What stands out at this site is a lone arginine on a target helix, a positive charge beside a mostly greasy patch. A binder has to satisfy that charge and also cover the strand and loops around it. The target is a putative ureidoglycolate hydrolase from Xanthobacteraceae, and the binder is a 94-residue minibinder. Nothing here was measured in a lab: the structures are modelled, and each effect is called from a structure prediction model's own score for the interface.

Target sequence: MRAAFLSRTIGAMLSLIPLALNPERFAPFGAVVRLGAPLVVNEGFAQRRDARLELEGREPGARMCLSLFDVSVRPAPLLVRQLERHPWSAQVFLPVDGCRALVVVAGSTPDGGVDPVQLAAFIAGPEDGILYAPGVWHLGLSSLDRPARFHMAMWSGTRPDTELCDLPEPVQVEMAAAGVPK

Starting binder: SMKTFLITKKSQRKDDAGKPIDPEQESYRKLESDAPPDKDFDDVQSRFANFLSGGHPGTPMIELSSEILSGTVRRKRYTLGKTDIVVEVEKLPQ

The arginine is the target's R25, and in the starting model the binder's E26 forms a salt bridge with it. E26 belongs to binder strand 2, which runs alongside the target strand L14 to I17. There, the backbones of binder Y28 and K30 hydrogen-bond with target I17 and S15. Binder helix 1 adds F48, F51 and L52, which cover target L14, P116, V117, E169 and V171. Binder K9 and I85 also rest on target V117, and H56, in a loop, reaches target T109 and D115.

Trial 1 is Y28F, in the middle of binder strand 2. Y28 lies against target I17 and L19, and its backbone hydrogen-bonds with I17. The mutation comes out ahead in the prediction, so F28 is carried forward in the running best. The backbone bond and both old contacts remain, and F28 also touches target P181. A tentative reason is that this greasy pocket has little use for the tyrosine's polar hydroxyl.

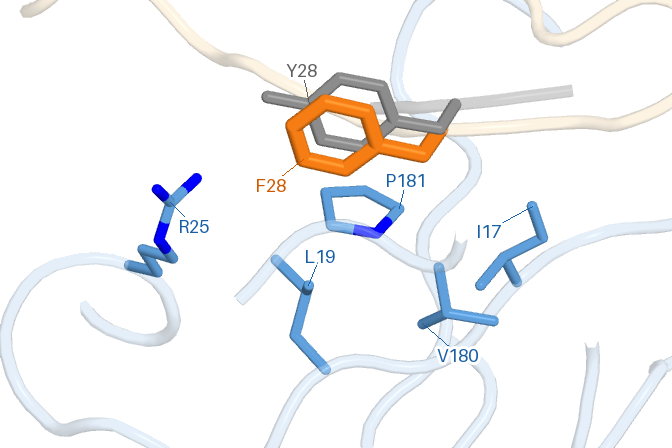
Close-up of Y28F, with the old side chain in gray, the new one in orange and target residues I17, L19, R25, V180 and P181 in blue. The close-ups each come from a single predicted structure, whose polar contacts are dashed; some don't hold up in repeat predictions, and the text doesn't count them.

Trial 2 is R47L, on binder helix 1. The R47 side chain hydrogen-bonds to the backbone of target A12. Predicted affinity stays about level, and the running best keeps R47. L47 gives up that bond and rests on target I10 instead. Nearby, binder F51 also reaches I10 but leaves E169, while the backbone of binder E32 picks up a bond with target M13. Probably the new greasy contact roughly pays for the lost polar one.

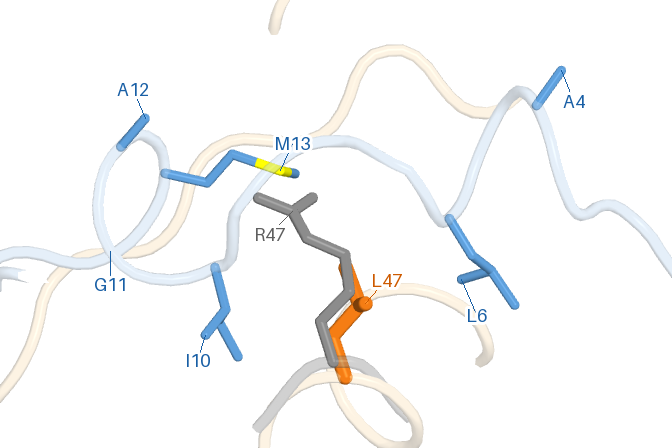
Close-up of R47L, with target residues A4, L6, I10, G11, A12 and M13.

Trial 3 is R29F, next to F28 on binder strand 2. In the running best, R29 lies along target L14 and L16, and its side chain hydrogen-bonds to the backbones of P116 and L119. The mutation comes out ahead in the prediction, and F29 joins F28 in the running best. F29 covers target L14, S15 and L16 without those two bonds, while the side chain of binder S27 now bonds to the backbone of L119. The likely reason is that an aromatic ring suits a surface lined by two leucines better than a charged side chain does.

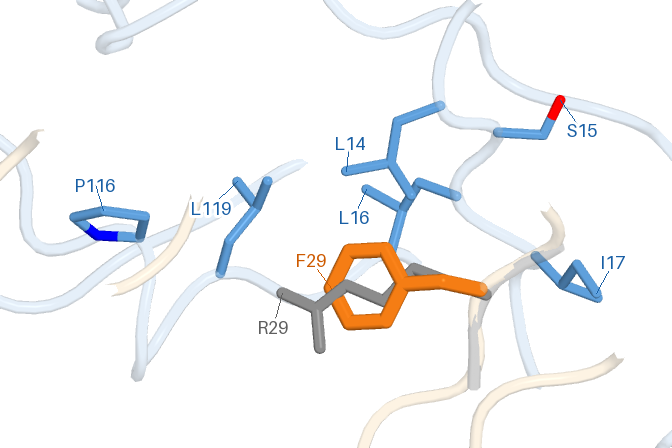
Close-up of R29F, with target residues L14, S15, L16, I17, P116 and L119.

Trial 4 is S27Y, also on binder strand 2. S27 is small, and its side chain hydrogen-bonds to the backbone of target L119. The prediction calls it a tie, so S27 stays. Y27 trades the bond for contact with target L19 and A120, and binder L52 gains P116. Against that, binder K9 loses its contact with V117, and Q25 loses both its contact with Q118 and its bond to that residue's backbone. The larger ring probably gains surface at its neighbors' expense.

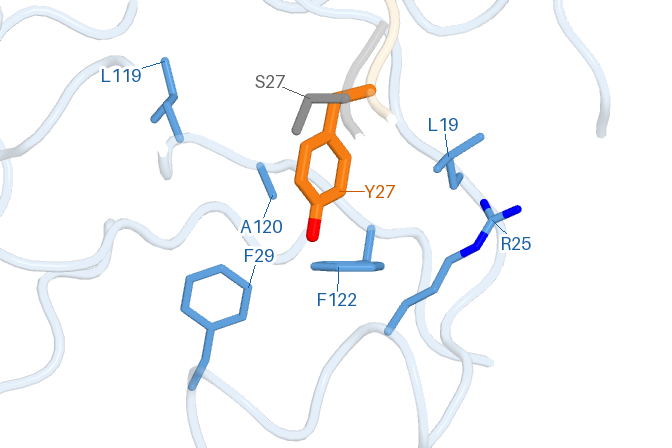
Close-up of S27Y, with target residues L19, R25, F29, L119, A120 and F122.

Trial 5 is L31G, further along binder strand 2. L31 sits against target L14. Predicted affinity hardly moves, and L31 is kept. G31 has almost no contact with target M13 and L14, and binder F29 also comes away from L14. In return, the backbone of binder E32 bonds with M13, and the side chain of binder D43 bonds to the backbone of A12. These new polar contacts may offset the lost greasy ones.

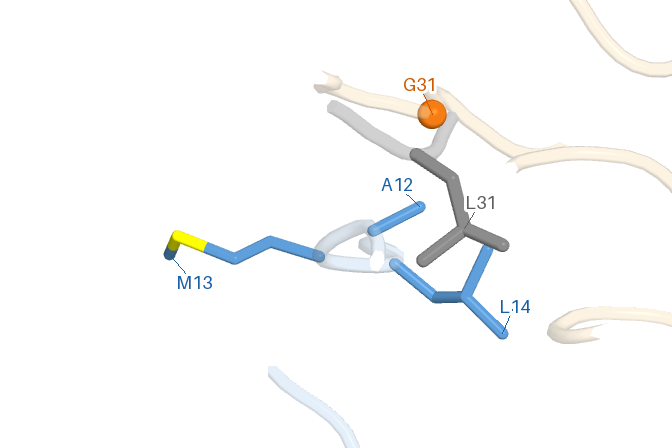
Close-up of L31G, with target residues A12, M13 and L14.

Trial 6 is G54L, on binder helix 1. G54 has no side chain and only grazes target P168. The mutant finishes level with the running best, which keeps G54. L54 does settle onto target P168 and E169, but three contacts elsewhere disappear: binder K9 with V117, K30 with E174, and H56 with T109. The extra bulk probably buys local contact that those losses cancel.

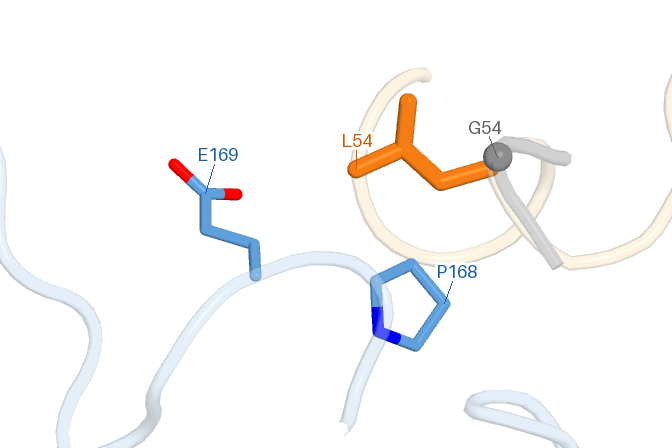
Close-up of G54L, with target residues P168 and E169.

Trial 7 is F48M, on the same binder helix. F48 rests on target L14. There is no clear change in predicted affinity, and F48 remains. M48 rests on L14 as well, and the only recorded loss is binder K9's contact with V117. Both side chains are large and greasy, which probably makes them interchangeable here.

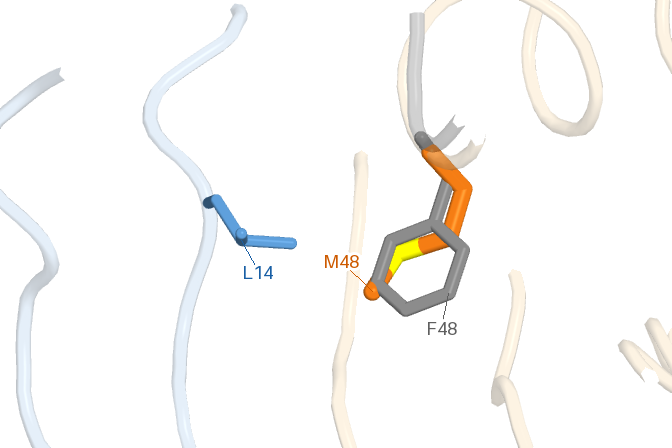
Close-up of F48M, with target residue L14.

Trial 8 is E32L, toward the end of binder strand 2. E32 makes only slight contact with target G11 and A12. The prediction comes out even, and E32 stays. L32 grazes G11 alone. A side chain that touches so little of the target probably has little influence, whether charged or greasy.

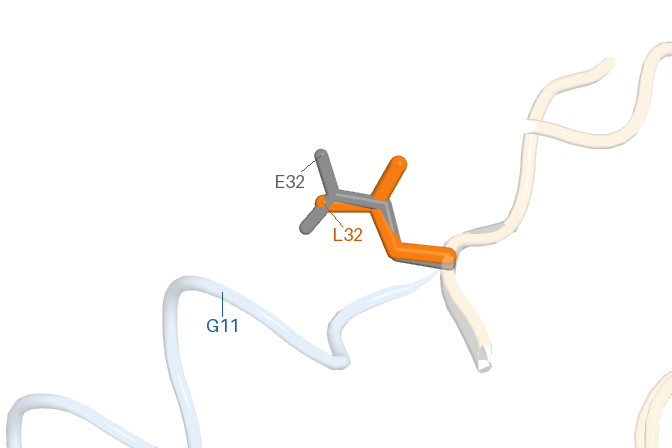
Close-up of E32L, with target residue G11.

Trial 9 is L52I, on binder helix 1. L52 sits on target V117. Predicted affinity is about the same, and L52 is retained. I52 covers V117 too, although binder K9 lets go of it. The two side chains match in size and greasiness, which likely explains the tie.

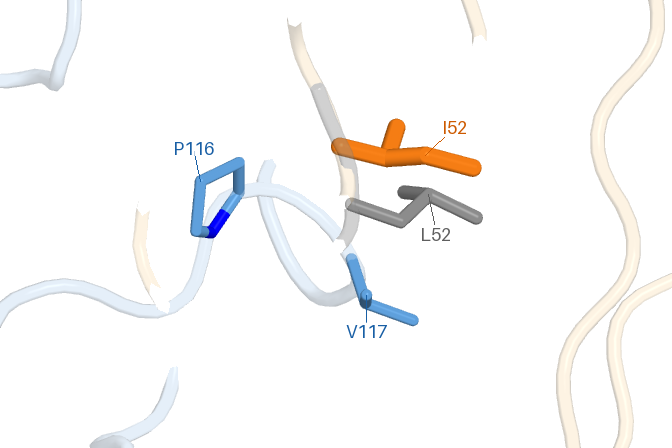
Close-up of L52I, with target residues P116 and V117.

Trial 10 is Q25F, at the start of binder strand 2. Q25 touches target Q118, and its side chain hydrogen-bonds to that residue's backbone. The mutant neither gains nor loses clearly in the prediction, so Q25 stays. F25 spreads over target F29, V117, Q118, L119 and A120, and binder L52 adds P116. That is much more contact for no predicted gain; the lost hydrogen bond may be part of the price.

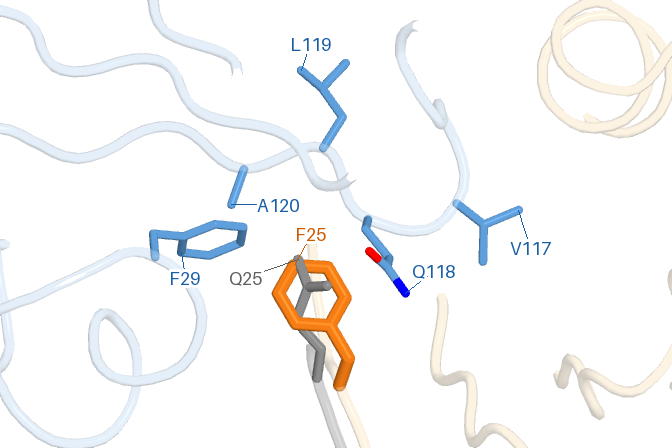
Close-up of Q25F, with target residues F29, V117, Q118, L119 and A120.

Trial 11 is H56Y, in the binder loop after helix 1. H56 touches target T109 and hydrogen-bonds to D115. The result is on a par with the running best, and H56 is kept. Y56 holds on to both interactions and adds contact with P110 and with D115 itself, while binder L52 gains P116. Both side chains are aromatic and can hydrogen-bond, so they probably do much the same job.

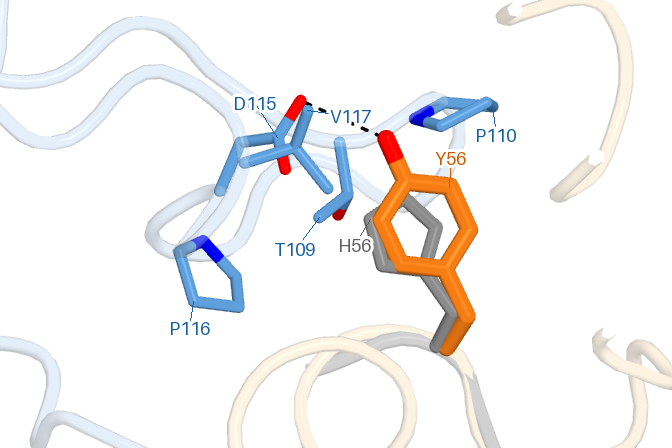
Close-up of H56Y, with target residues T109, P110, D115, P116 and V117.

Trial 12 is I85V, on binder strand 5. I85 leans on target V117. Predicted affinity is essentially unchanged, and I85 stays. V85, one carbon shorter, only just reaches V117. Other binder residues also cover V117, so this contact may matter little by itself.

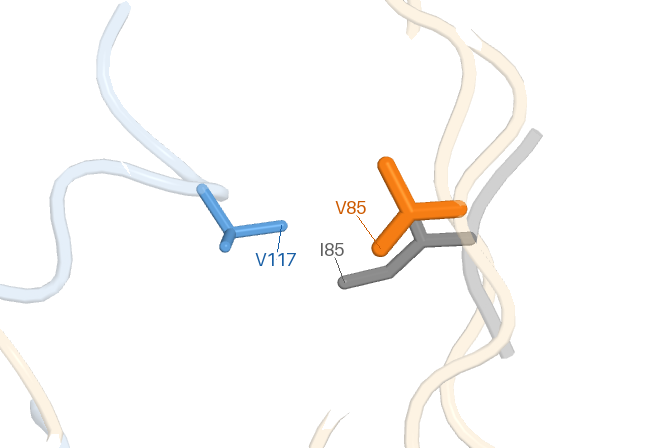
Close-up of I85V, with target residue V117.

Trial 13 is F28R, a second change at position 28 on binder strand 2. F28 touches target I17, L19 and P181, and its backbone bonds with I17. The two designs tie in the prediction, and F28 stays. R28 keeps everything but P181. Around it, binder E26 loses its salt bridge with target R25, binder K9 leaves V117, and Q25 swaps its bond to the Q118 backbone for contact with target P28 and F29. The long carbon chain of arginine can probably still cover greasy residues, which may be why the tie holds.

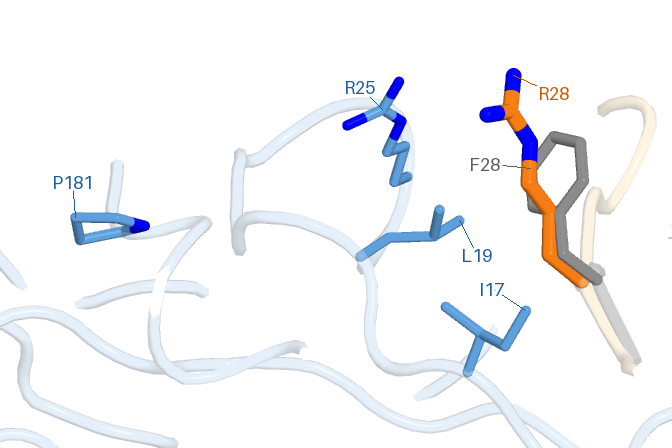
Close-up of F28R, with target residues I17, L19, R25 and P181.

Trial 14 is E32Q, back at position 32 of binder strand 2. E32 skims target G11 and A12. Predicted affinity again stays level, and E32 remains. Q32 skims the same two residues. Removing the charge probably matters little where there is so little contact.

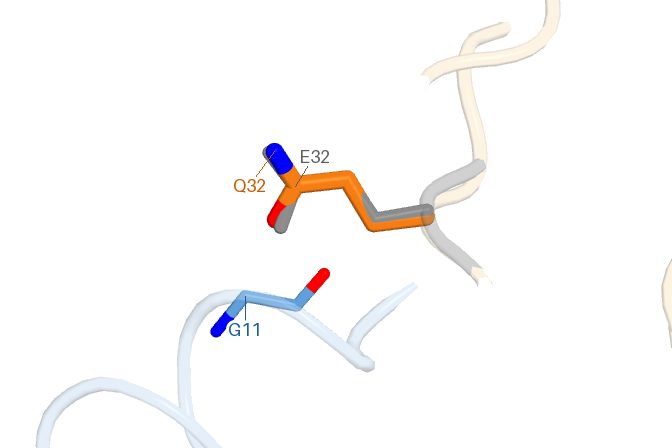
Close-up of E32Q, with target residue G11.

Trial 15 is L52P, back at position 52 on binder helix 1. L52 rests on target V117. The mutant comes out far behind in the prediction, and the running best keeps L52. P52 just brushes target P116 and P168, the binder sits differently on the target, and H56 loses both T109 and D115. Proline tends to disrupt helices, so the damage probably comes from the helix as well as the lost V117 contact.

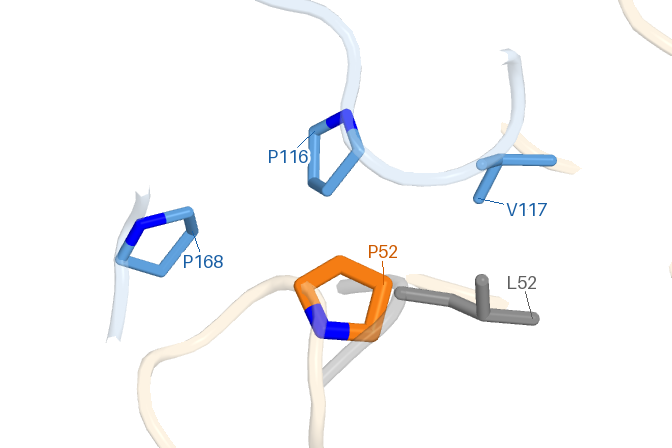
Close-up of L52P, with target residues P116, V117 and P168.

The overall best is the design from Trial 3, which carries Y28F and R29F. Its predicted affinity is far above the starting design's.

Final binder: SMKTFLITKKSQRKDDAGKPIDPEQESFFKLESDAPPDKDFDDVQSRFANFLSGGHPGTPMIELSSEILSGTVRRKRYTLGKTDIVVEVEKLPQ

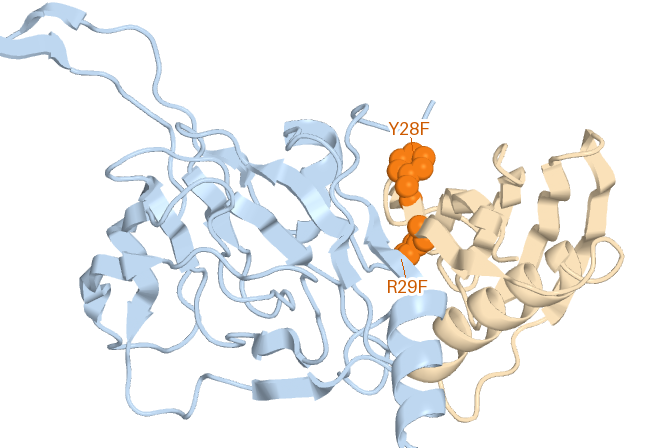
The whole final complex, with the target in pale blue, the binder in pale orange, and the side chains that differ from the start as orange spheres.

For this target, the predictions favor a binder strand laid along L14 to I17, with aromatic side chains at its center. Phenylalanine at 29 is the clearer lesson: it comes out ahead of arginine despite making fewer hydrogen bonds. At 28, phenylalanine beats tyrosine but only ties with arginine, so greasiness alone doesn't settle that position.

Around that center, binder E26 answers target R25, and in the final model K30 forms a salt bridge with target E174. F51 covers the greasy patch from L14 to V171. None of these three was mutated, so their importance is inferred from contacts alone.

Position 52 wants a greasy side chain that fits a helix: leucine and isoleucine tie, and proline is the one change to avoid. Positions 25, 27, 31, 32, 47, 48, 54, 56 and 85 tolerate the swaps tried. Several of those add contact without raising predicted affinity, so added bulk is a poor guide if it costs hydrogen bonds or neighboring contacts.